# Adapting an antibody Fv to a polar, basic patch on the iron transporter subunit FeoA

The target is subunit A of the ferrous iron transporter FeoAB from Gammaproteobacteria, a small protein that works with the FeoB membrane protein in bacterial iron uptake. The site poses a mixed chemical problem. Three basic residues, R24, R29 and K69, invite acidic partners, while D48 adds a negative spot. Around them lie polar side chains (N7, S8, Q21, Q25, S64, S68) and glycines (G22, G23, G65) with no side chain to grip. Only a few apolar surfaces, such as P5, L26 and I66, offer a place to bury greasy groups. A binder must therefore pair charges, satisfy polar groups and use the scarce apolar contacts well.

Target sequence: MTSQPLNSIPVGHKVRLNAIQGGRQLTRRLLALGISLGSEFEVINHRDHGVVVAREQNRVALGSGIASKLSVELLD

The binder is an antibody Fv with a heavy chain (HC) and a light chain (LC), each numbered sequentially along the chain shown.

Starting binder, HC and LC: VH: EVQLQQSGVELVRAGSSVKMSCKASGYTITDHITNWVKQRPGQGLEWIGYNNAKFNLITYNEKFKGKTTLTVDKSSNTAYMQLRSLTSEDSAVYFCARSRWKKTPNSLDYWGQGTTLTVSS VL: DIQMTQIPSSLSASLGDRVSISCRASQDILGELNWYQQKPDGTIKLLIYFADQLESGVPSRFSGSGSGTDYSLTISNLEQEDIATYFCQQDDSSSWTFGGGTKLEIK

A model of the two together, with the target as the first chain:
Amino acid sequence: MTSQPLNSIPVGHKVRLNAIQGGRQLTRRLLALGISLGSEFEVINHRDHGVVVAREQNRVALGSGIASKLSVELLD
Amino acid sequence: EVQLQQSGVELVRAGSSVKMSCKASGYTITDHITNWVKQRPGQGLEWIGYNNAKFNLITYNEKFKGKTTLTVDKSSNTAYMQLRSLTSEDSAVYFCARSRWKKTPNSLDYWGQGTTLTVSS
Amino acid sequence: DIQMTQIPSSLSASLGDRVSISCRASQDILGELNWYQQKPDGTIKLLIYFADQLESGVPSRFSGSGSGTDYSLTISNLEQEDIATYFCQQDDSSSWTFGGGTKLEIK
Repeated sequence: MTSQPLNSIPVGHKVRLNAIQGGRQLTRRLLALGISLGSEFEVINHRDHGVVVAREQNRVALGSGIASKLSVELLD
Repeated sequence: EVQLQQSGVELVRAGSSVKMSCKASGYTITDHITNWVKQRPGQGLEWIGYNNAKFNLITYNEKFKGKTTLTVDKSSNTAYMQLRSLTSEDSAVYFCARSRWKKTPNSLDYWGQGTTLTVSS
Repeated sequence: DIQMTQIPSSLSASLGDRVSISCRASQDILGELNWYQQKPDGTIKLLIYFADQLESGVPSRFSGSGSGTDYSLTISNLEQEDIATYFCQQDDSSSWTFGGGTKLEIK
């Protein structure tokens, strides 16, 4: 069982979100972006202070502050 | 009981380097992220950076990049901060503090007692 | 960097009073805001996280509120032990910043 922050995941790996280590306001913002507990997505890029993830046909850029608060587990 | 015990008072000459320690007890240091914070006399708090040692993720406040090196020694359960090229601007109390949740940087729930650094010319 | 403006910088109040300290961020920080207490001996502890969540062991006379850019810490029924400097801090960005602090004295 290896939960780790999203910004520690190498490009090309699929993950499942198992915890949001932030409050209600951050959680609502993530839901508006289609990101909630149990969401699965792939890390497709590490950019200057952030992470880009893909879920189906959508791509979401997350700042490194927010990405570091997303606890994920590797699926592959 | 969770505690962070920091090394003692440092009096050093300008231009030299210093390495401070922060020993964790009551938890495994790699299970939480260790942060470092600077406080000059009568001044506010300034975040320096953190070291997520388990995943080799070190994040610095840009102001301190090049000035500081953050390391962790897992075998001694101790975090370290090295400051180089010391000037009088570096005279301060330096705190270590851990992030509240495992392996996720956030709120600082336990703080060390601080290490006072005085840089003389 | 996200600037955190804390008001007032100092305040003097009586035992039993209710006081509030304001913290304003230069951009929306999504409630990712902490409050810390620094006692006169220099020791620091966490009071409030996620803007309004009380840390375990902190008296219930402390409370936090706010959203977006505007946040506050309220202390009711001031006690002698509340003499301290209070700091807000955002951890929304990858570069964390603190407010300038509010020094509380009891007359």

In the starting model, LC D28, D52, E32 and D91 faced the target's basic residues, LC L30 and F50 supplied apolar contact, and HC W101, T104 and P105 reached Q21, S68 and K69. All structures here are models, and every change in binding was judged from a structure predictor's confidence in the interface; nothing was tested in the lab.

## HC P105Y

The first trial put tyrosine at P105 in CDR-H3, a predicted loss relative to the parent sequence, which stayed as it was. P105 had rested against the target's S68; Y105 made only marginal contact with Q21. Other parts of the heavy chain gained contacts, including hydrogen bonds from Y50 to N7 and from N106 to S68, but T104 left Q21 and the L30–L26 backbone hydrogen bond disappeared. With gains and losses this mixed, the contacts do not clearly explain the result.

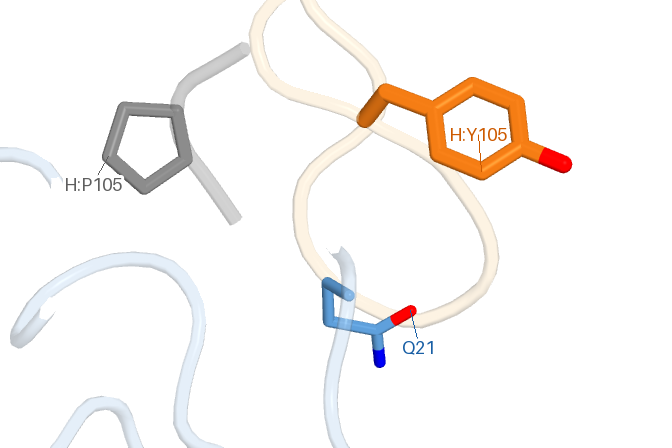
HC P105Y, with the old side chain in gray, the new one in orange and the target's Q21 in blue. In every panel, a dashed line is a polar contact in that particular model; the text follows the consensus of the predictions, so the two can differ.

## HC W101Y

Substituting tyrosine for W101, also in CDR-H3, is predicted to be severely damaging, and the parent sequence was kept. W101 had lain against the target's Q21, whereas Y101 had no steady contact. The whole modelled pose shifted, and the light chain lost backbone hydrogen bonds from L30 to L26 and from G31 to Q25. Tyrosine is aromatic too, so the likeliest reason is size: the smaller ring may not fill the space tryptophan did.

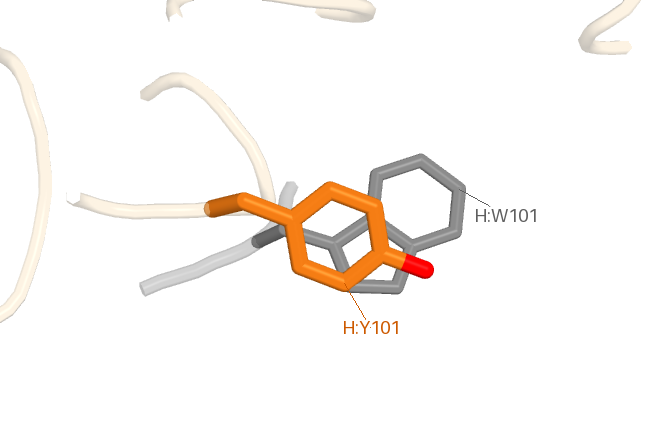
HC W101Y, old and new side chains, with no target residue close enough to be drawn.

## LC D52Y

This substitution in CDR-L2 is predicted to bind worse than the parent sequence, so D52 remained. The aspartate had formed a salt bridge with the target's R24. Tyrosine still made a hydrogen bond to R24 but carried no negative charge to pair with the arginine, which probably accounts for the loss.

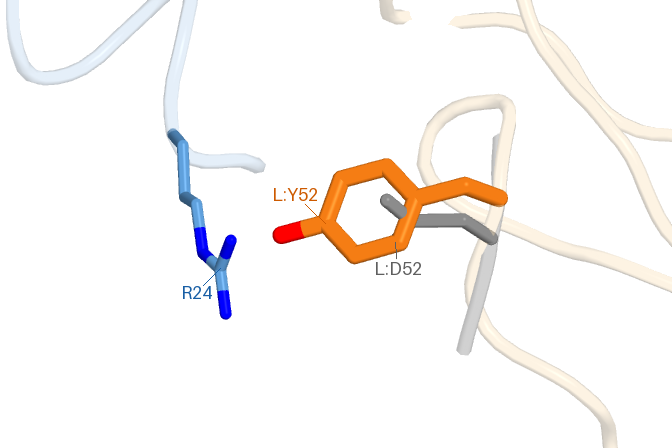
LC D52Y beside the target's R24.

## LC L30S

Serine in place of L30, in CDR-L1, is predicted to destabilize the complex strongly, and it was not carried forward. L30 had covered the target's L26 and R29, and its backbone had hydrogen-bonded with that of L26. The variant's placement was too uncertain for its new contacts to be read. Still, serine is small and polar, so the loss of apolar surface beside L26 is a reasonable inference.

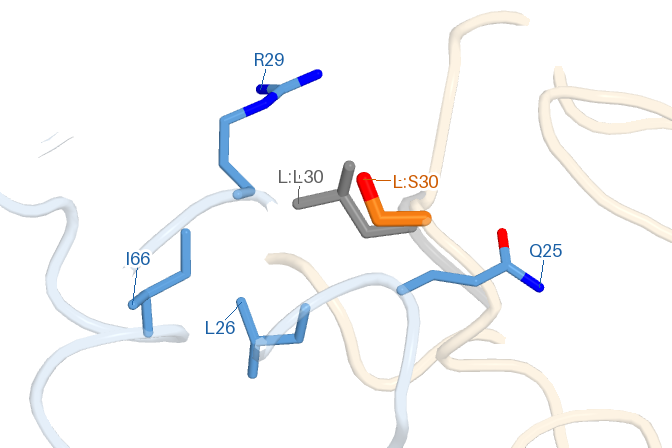
LC L30S, with the variant laid onto the earlier pose, near the target's Q25, L26, R29 and I66.

## HC T104S

Trimming T104 to serine in CDR-H3 is predicted to be tolerated, with no real change from the parent sequence, which was retained. The threonine had touched the target's Q21 and K69; S104 kept only a slight contact with Q21. W101 meanwhile spread over S3, Q4 and P5, while L57 left S8 and P105 left S68. The two side chains differ by a single methyl group, which may be why so little changed overall.

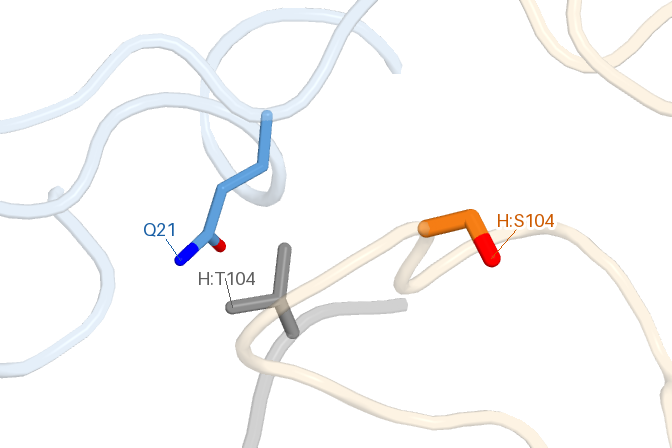
HC T104S near the target's Q21.

## LC S94L

Leucine at position 94 of CDR-L3 is predicted to be harmless but no improvement, so the serine stayed. S94 had hydrogen-bonded to the target's S64 and rested against it. L94 covered both H49 and S64, with its backbone now hydrogen-bonding to S64, and neighbouring D92 and W96 gained contacts with G65. The added apolar contact may simply have offset the lost polar one.

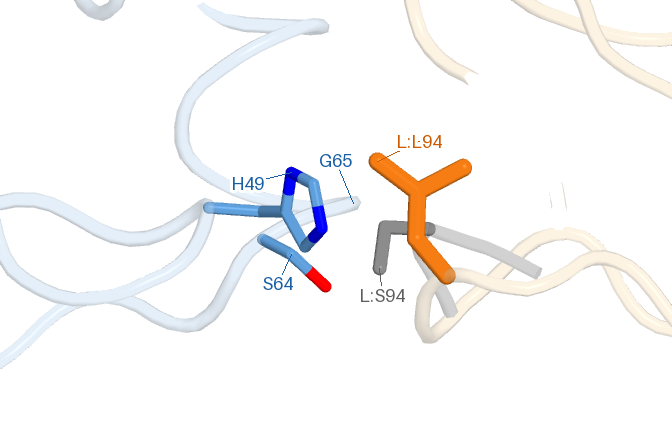
LC S94L near the target's H49, S64 and G65.

## HC I33Y

Replacing I33 with tyrosine in CDR-H1 is predicted to be advantageous, a plain gain, and I33Y was carried into the parent sequence. I33 had made no steady contact with the target, and Y33 only grazed P5 and S68. More changed around it: Y50 hydrogen-bonded to N7, and W101 reached S3 and Q4, although T104 lost Q21 and D91 lost a backbone hydrogen bond to K69. The aromatic ring may act mainly by supporting neighbouring loops, but the slight direct contact leaves that uncertain.

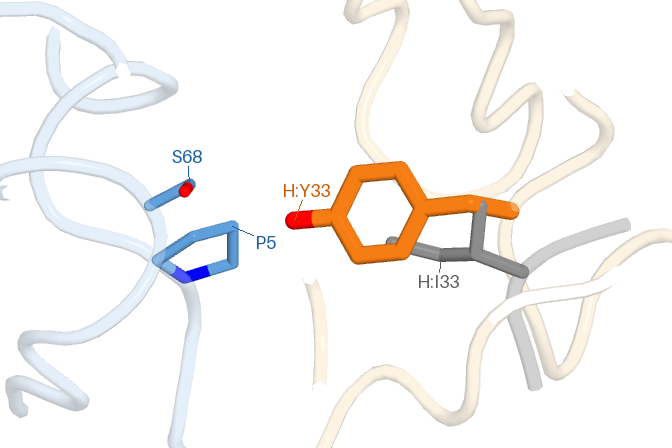
HC I33Y near the target's P5 and S68.

## HC N106S

In the new parent sequence, N106 of CDR-H3 used its side chain to hydrogen-bond to the backbone of the target's G65 and to S68, while also lying against K69. Serine here is predicted to be harmful, and N106 was retained. S106 kept only a faint contact with K69. Y50 also lost its hydrogen bond to N7, and W101 withdrew from S3 and Q4, despite new contacts from T104 and D91. The shorter side chain probably could not maintain the asparagine's polar contacts.

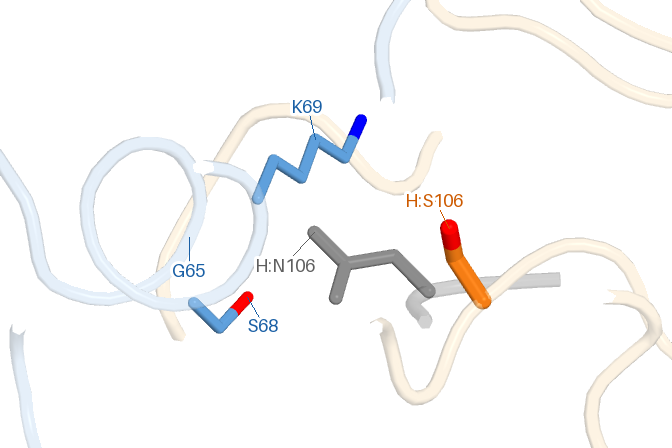
HC N106S near the target's G65, S68 and K69.

## HC Y33M

Methionine at the newly introduced Y33 is predicted to bind worse, so the tyrosine was kept. Its light touch on the target's P5 and S68 vanished, and M33 made no steady contact. LC E32 and F50 each lost a contact, with G22 and Q21 respectively, while HC K102 and LC S94 gained some. Methionine is apolar and fairly large but not aromatic, which suggests that the ring itself matters.

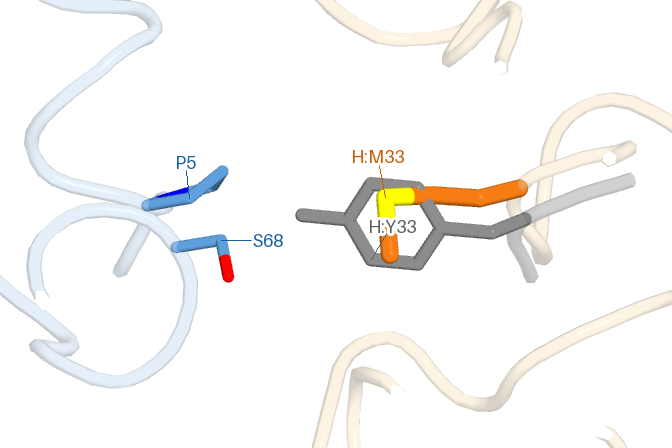
HC Y33M near the target's P5 and S68.

## HC N106T

A second change at N106, this time to threonine, is predicted to be damaging as well, and the parent sequence was unchanged. T106 still rested against the target's K69 but lost the hydrogen bonds to S68 and the G65 backbone. LC E32 and D91 gained contacts with K69, while HC P105 left Q21 and LC L30 left Q25. Threonine has a hydroxyl but no amide, a plausible reason it did not replace asparagine.

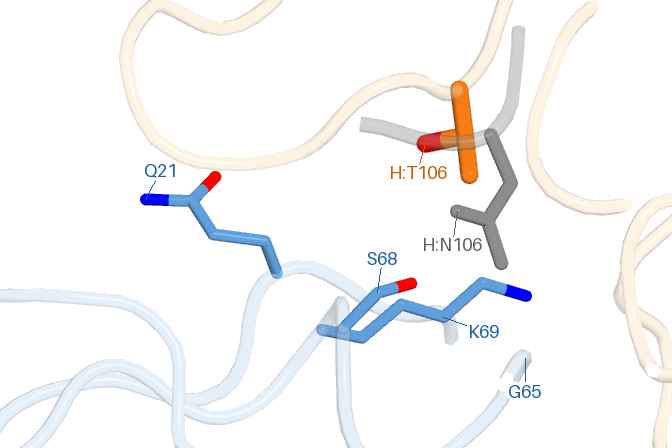
HC N106T near the target's Q21, G65, S68 and K69.

## LC D92I

Isoleucine at D92, in CDR-L3, is predicted to be helpful, another plain gain, and D92I joined I33Y in the parent sequence. The aspartate had sat at the edge of the target's L26, G65 and I66 with only slight contact. I92 settled against I66. Swapping a charged group for an apolar one beside an apolar residue is the probable reason.

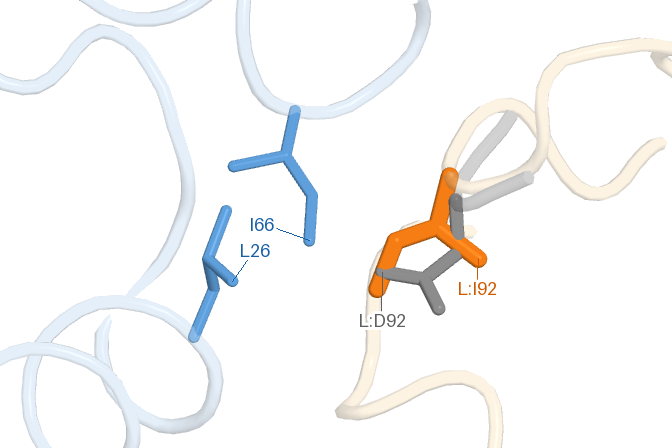
LC D92I near the target's L26 and I66.

## HC Y33F

Phenylalanine at position 33 is predicted to be neutral relative to the updated parent sequence, which kept Y33. F33 retained a slight contact with the target's P5 but not with S68, while W101 gained a backbone hydrogen bond to Q21 and contact with S71. Since phenylalanine differs only by lacking the hydroxyl, that group seems dispensable here.

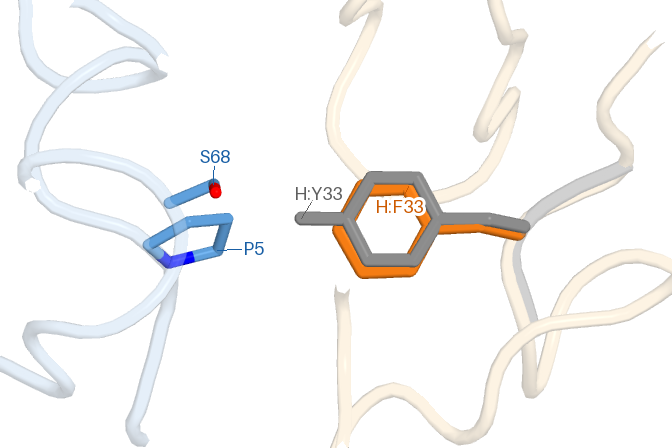
HC Y33F near the target's P5 and S68.

## HC N106Y

Tyrosine at N106 brought a predicted loss, and the asparagine stayed. Y106 kept a hydrogen bond to the target's S68 and lay against S68 and K69, but the bond to the G65 backbone was gone. Y50 and L57 also lost contacts with N7, and P105 moved off K69. The bulkier ring may have disturbed these neighbours, so more surface at this position did not help.

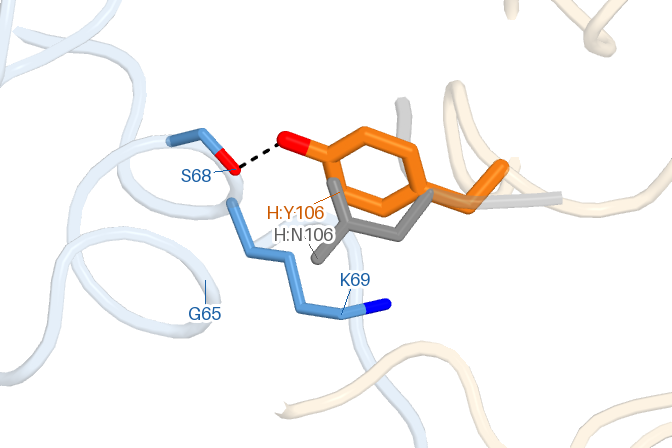
HC N106Y near the target's G65, S68 and K69.

## LC F50M

Methionine for F50, in CDR-L2, is predicted to make no meaningful difference, and the parent sequence was retained. F50 had covered the target's Q21, G22 and G23; M50 touched only G22, and the nearby backbone hydrogen bond from G66 to Q25 was lost. Methionine's apolar character may have been enough to compensate.

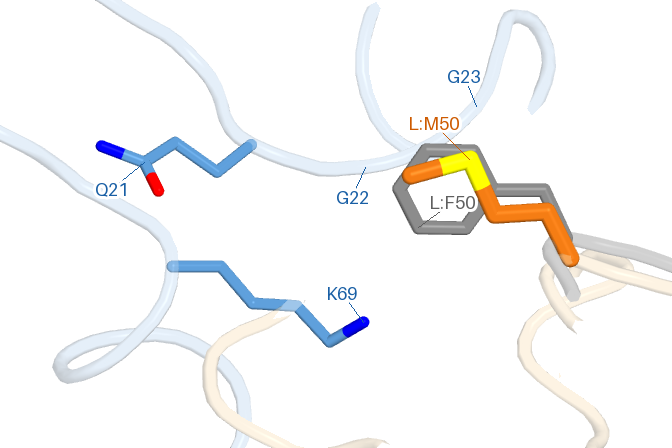
LC F50M near the target's Q21, G22, G23 and K69.

## LC L30F

Unlike serine at the same position, phenylalanine at L30 is predicted to be tolerated, though it offered no gain and was not adopted. F30 stayed against the target's L26 and R29, gave up Q25 and regained the backbone hydrogen bond with L26. The neighbouring D28 lost its salt bridge with R29. Like leucine, phenylalanine is large and apolar, which probably suits L26.

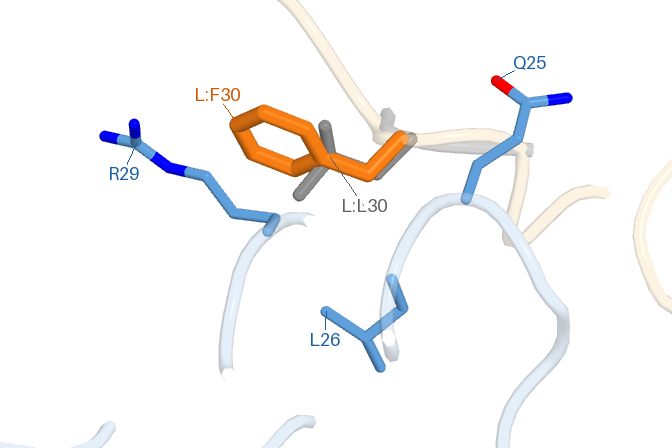
LC L30F near the target's Q25, L26 and R29.

## HC N106D

Aspartate at N106 is predicted to destabilize the complex, and N106 remained. D106 formed a salt bridge with the target's K69 and stayed in contact with it, yet lost the hydrogen bonds to S68 and the G65 backbone. W101 gained contact with S71. The new charge pair apparently did not make up for the asparagine's polar contacts.

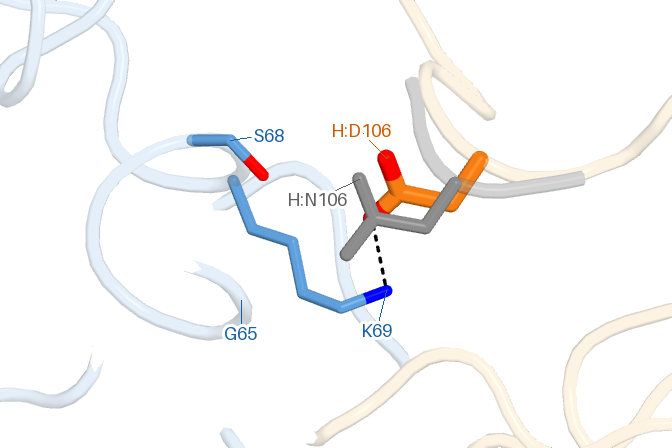
HC N106D near the target's G65, S68 and K69.

## LC F50L

Leucine at F50 is predicted to be as well tolerated as methionine was, with no advantage over the parent sequence, which kept phenylalanine. L50 still covered the target's G22 and G23 but left Q21, and the backbone hydrogen bond from G66 to Q25 was again lost. An apolar side chain seems sufficient here; an aromatic one is not required.

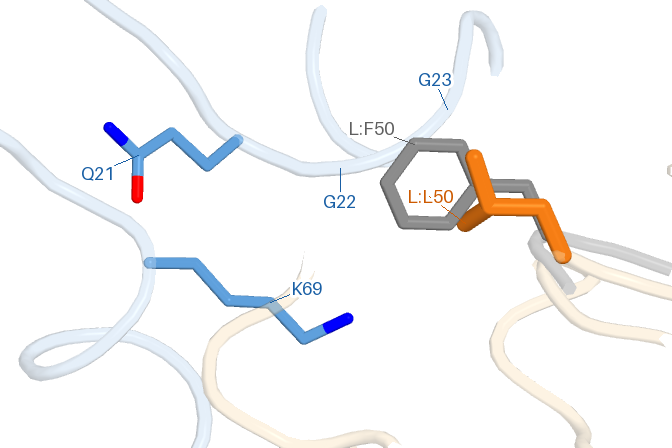
LC F50L near the target's Q21, G22, G23 and K69.

## HC N106R

Arginine at N106 is predicted to bind worse, and the parent sequence stood. R106 hydrogen-bonded to the backbone of the target's S68 and lay along K69, but no longer bonded to G65. Y50 lost N7, and P105 lost Q21 and K69. Placing a positive charge beside the target's lysine is a likely part of the problem.

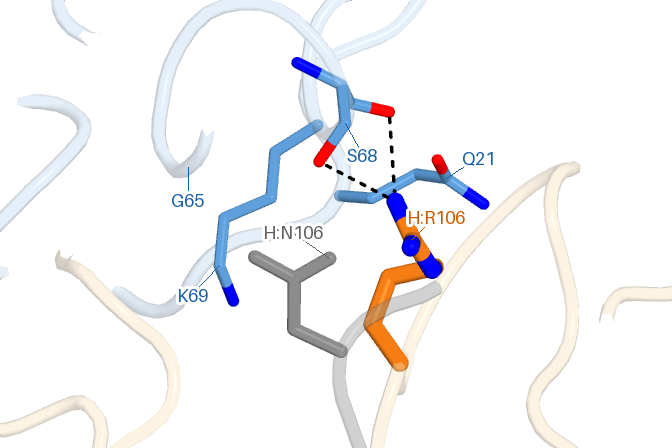
HC N106R near the target's Q21, G65, S68 and K69.

## The final design

The best sequence overall was the parent carrying HC I33Y and LC D92I, and its predicted gain over the starting binder is large. Its modelled interface is confident, although real binding remains unknown.

Final binder, HC and LC: VH: EVQLQQSGVELVRAGSSVKMSCKASGYTITDHYTNWVKQRPGQGLEWIGYNNAKFNLITYNEKFKGKTTLTVDKSSNTAYMQLRSLTSEDSAVYFCARSRWKKTPNSLDYWGQGTTLTVSS VL: DIQMTQIPSSLSASLGDRVSISCRASQDILGELNWYQQKPDGTIKLLIYFADQLESGVPSRFSGSGSGTDYSLTISNLEQEDIATYFCQQDISSSWTFGGGTKLEIK

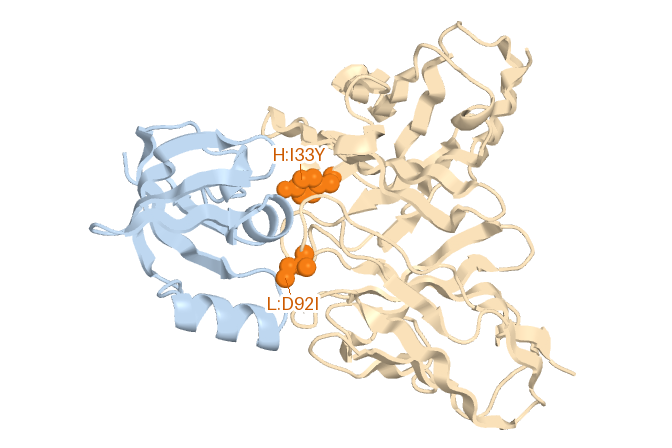
The whole final complex, target in pale blue and binder in pale orange, with the side chains that differ from the start shown as orange spheres.

## What this target wants from a binder

The predictions favor apolar side chains at a few well-chosen places. LC position 30 needs a large one against L26: leucine and phenylalanine both served, while serine was severely damaging. LC position 50, over the target's glycines, accepted phenylalanine, methionine or leucine. At LC position 92, isoleucine beside I66 was preferred to aspartate, a reminder that acids are not useful everywhere on a basic surface.

Acids do seem valuable where they meet a basic partner directly. LC D52 opposite R24 is the tested case, since tyrosine's hydrogen bond was no substitute. LC D28, E32 and D91 form similar pairs with R29 and K69 in the final model, but none of them was varied.

On the heavy chain, the predictions favor tryptophan at position 101 and an aromatic residue at position 33, where tyrosine and phenylalanine were equivalent and isoleucine and methionine were worse. How the ring at 33 helps remains unclear. Asparagine at position 106 was the most exacting choice: serine, threonine, tyrosine, aspartate and arginine were all worse, and all lost the hydrogen bond to the G65 backbone. Keeping K69 in contact, or even pairing with its charge, was not enough. P105 is best left alone, though only tyrosine was tried, while HC T104 and LC S94 tolerated the single change made at each.

The main things to avoid are a small polar residue at LC 30, a smaller ring at HC 101, and any trade of the N106 amide for bulk or charge.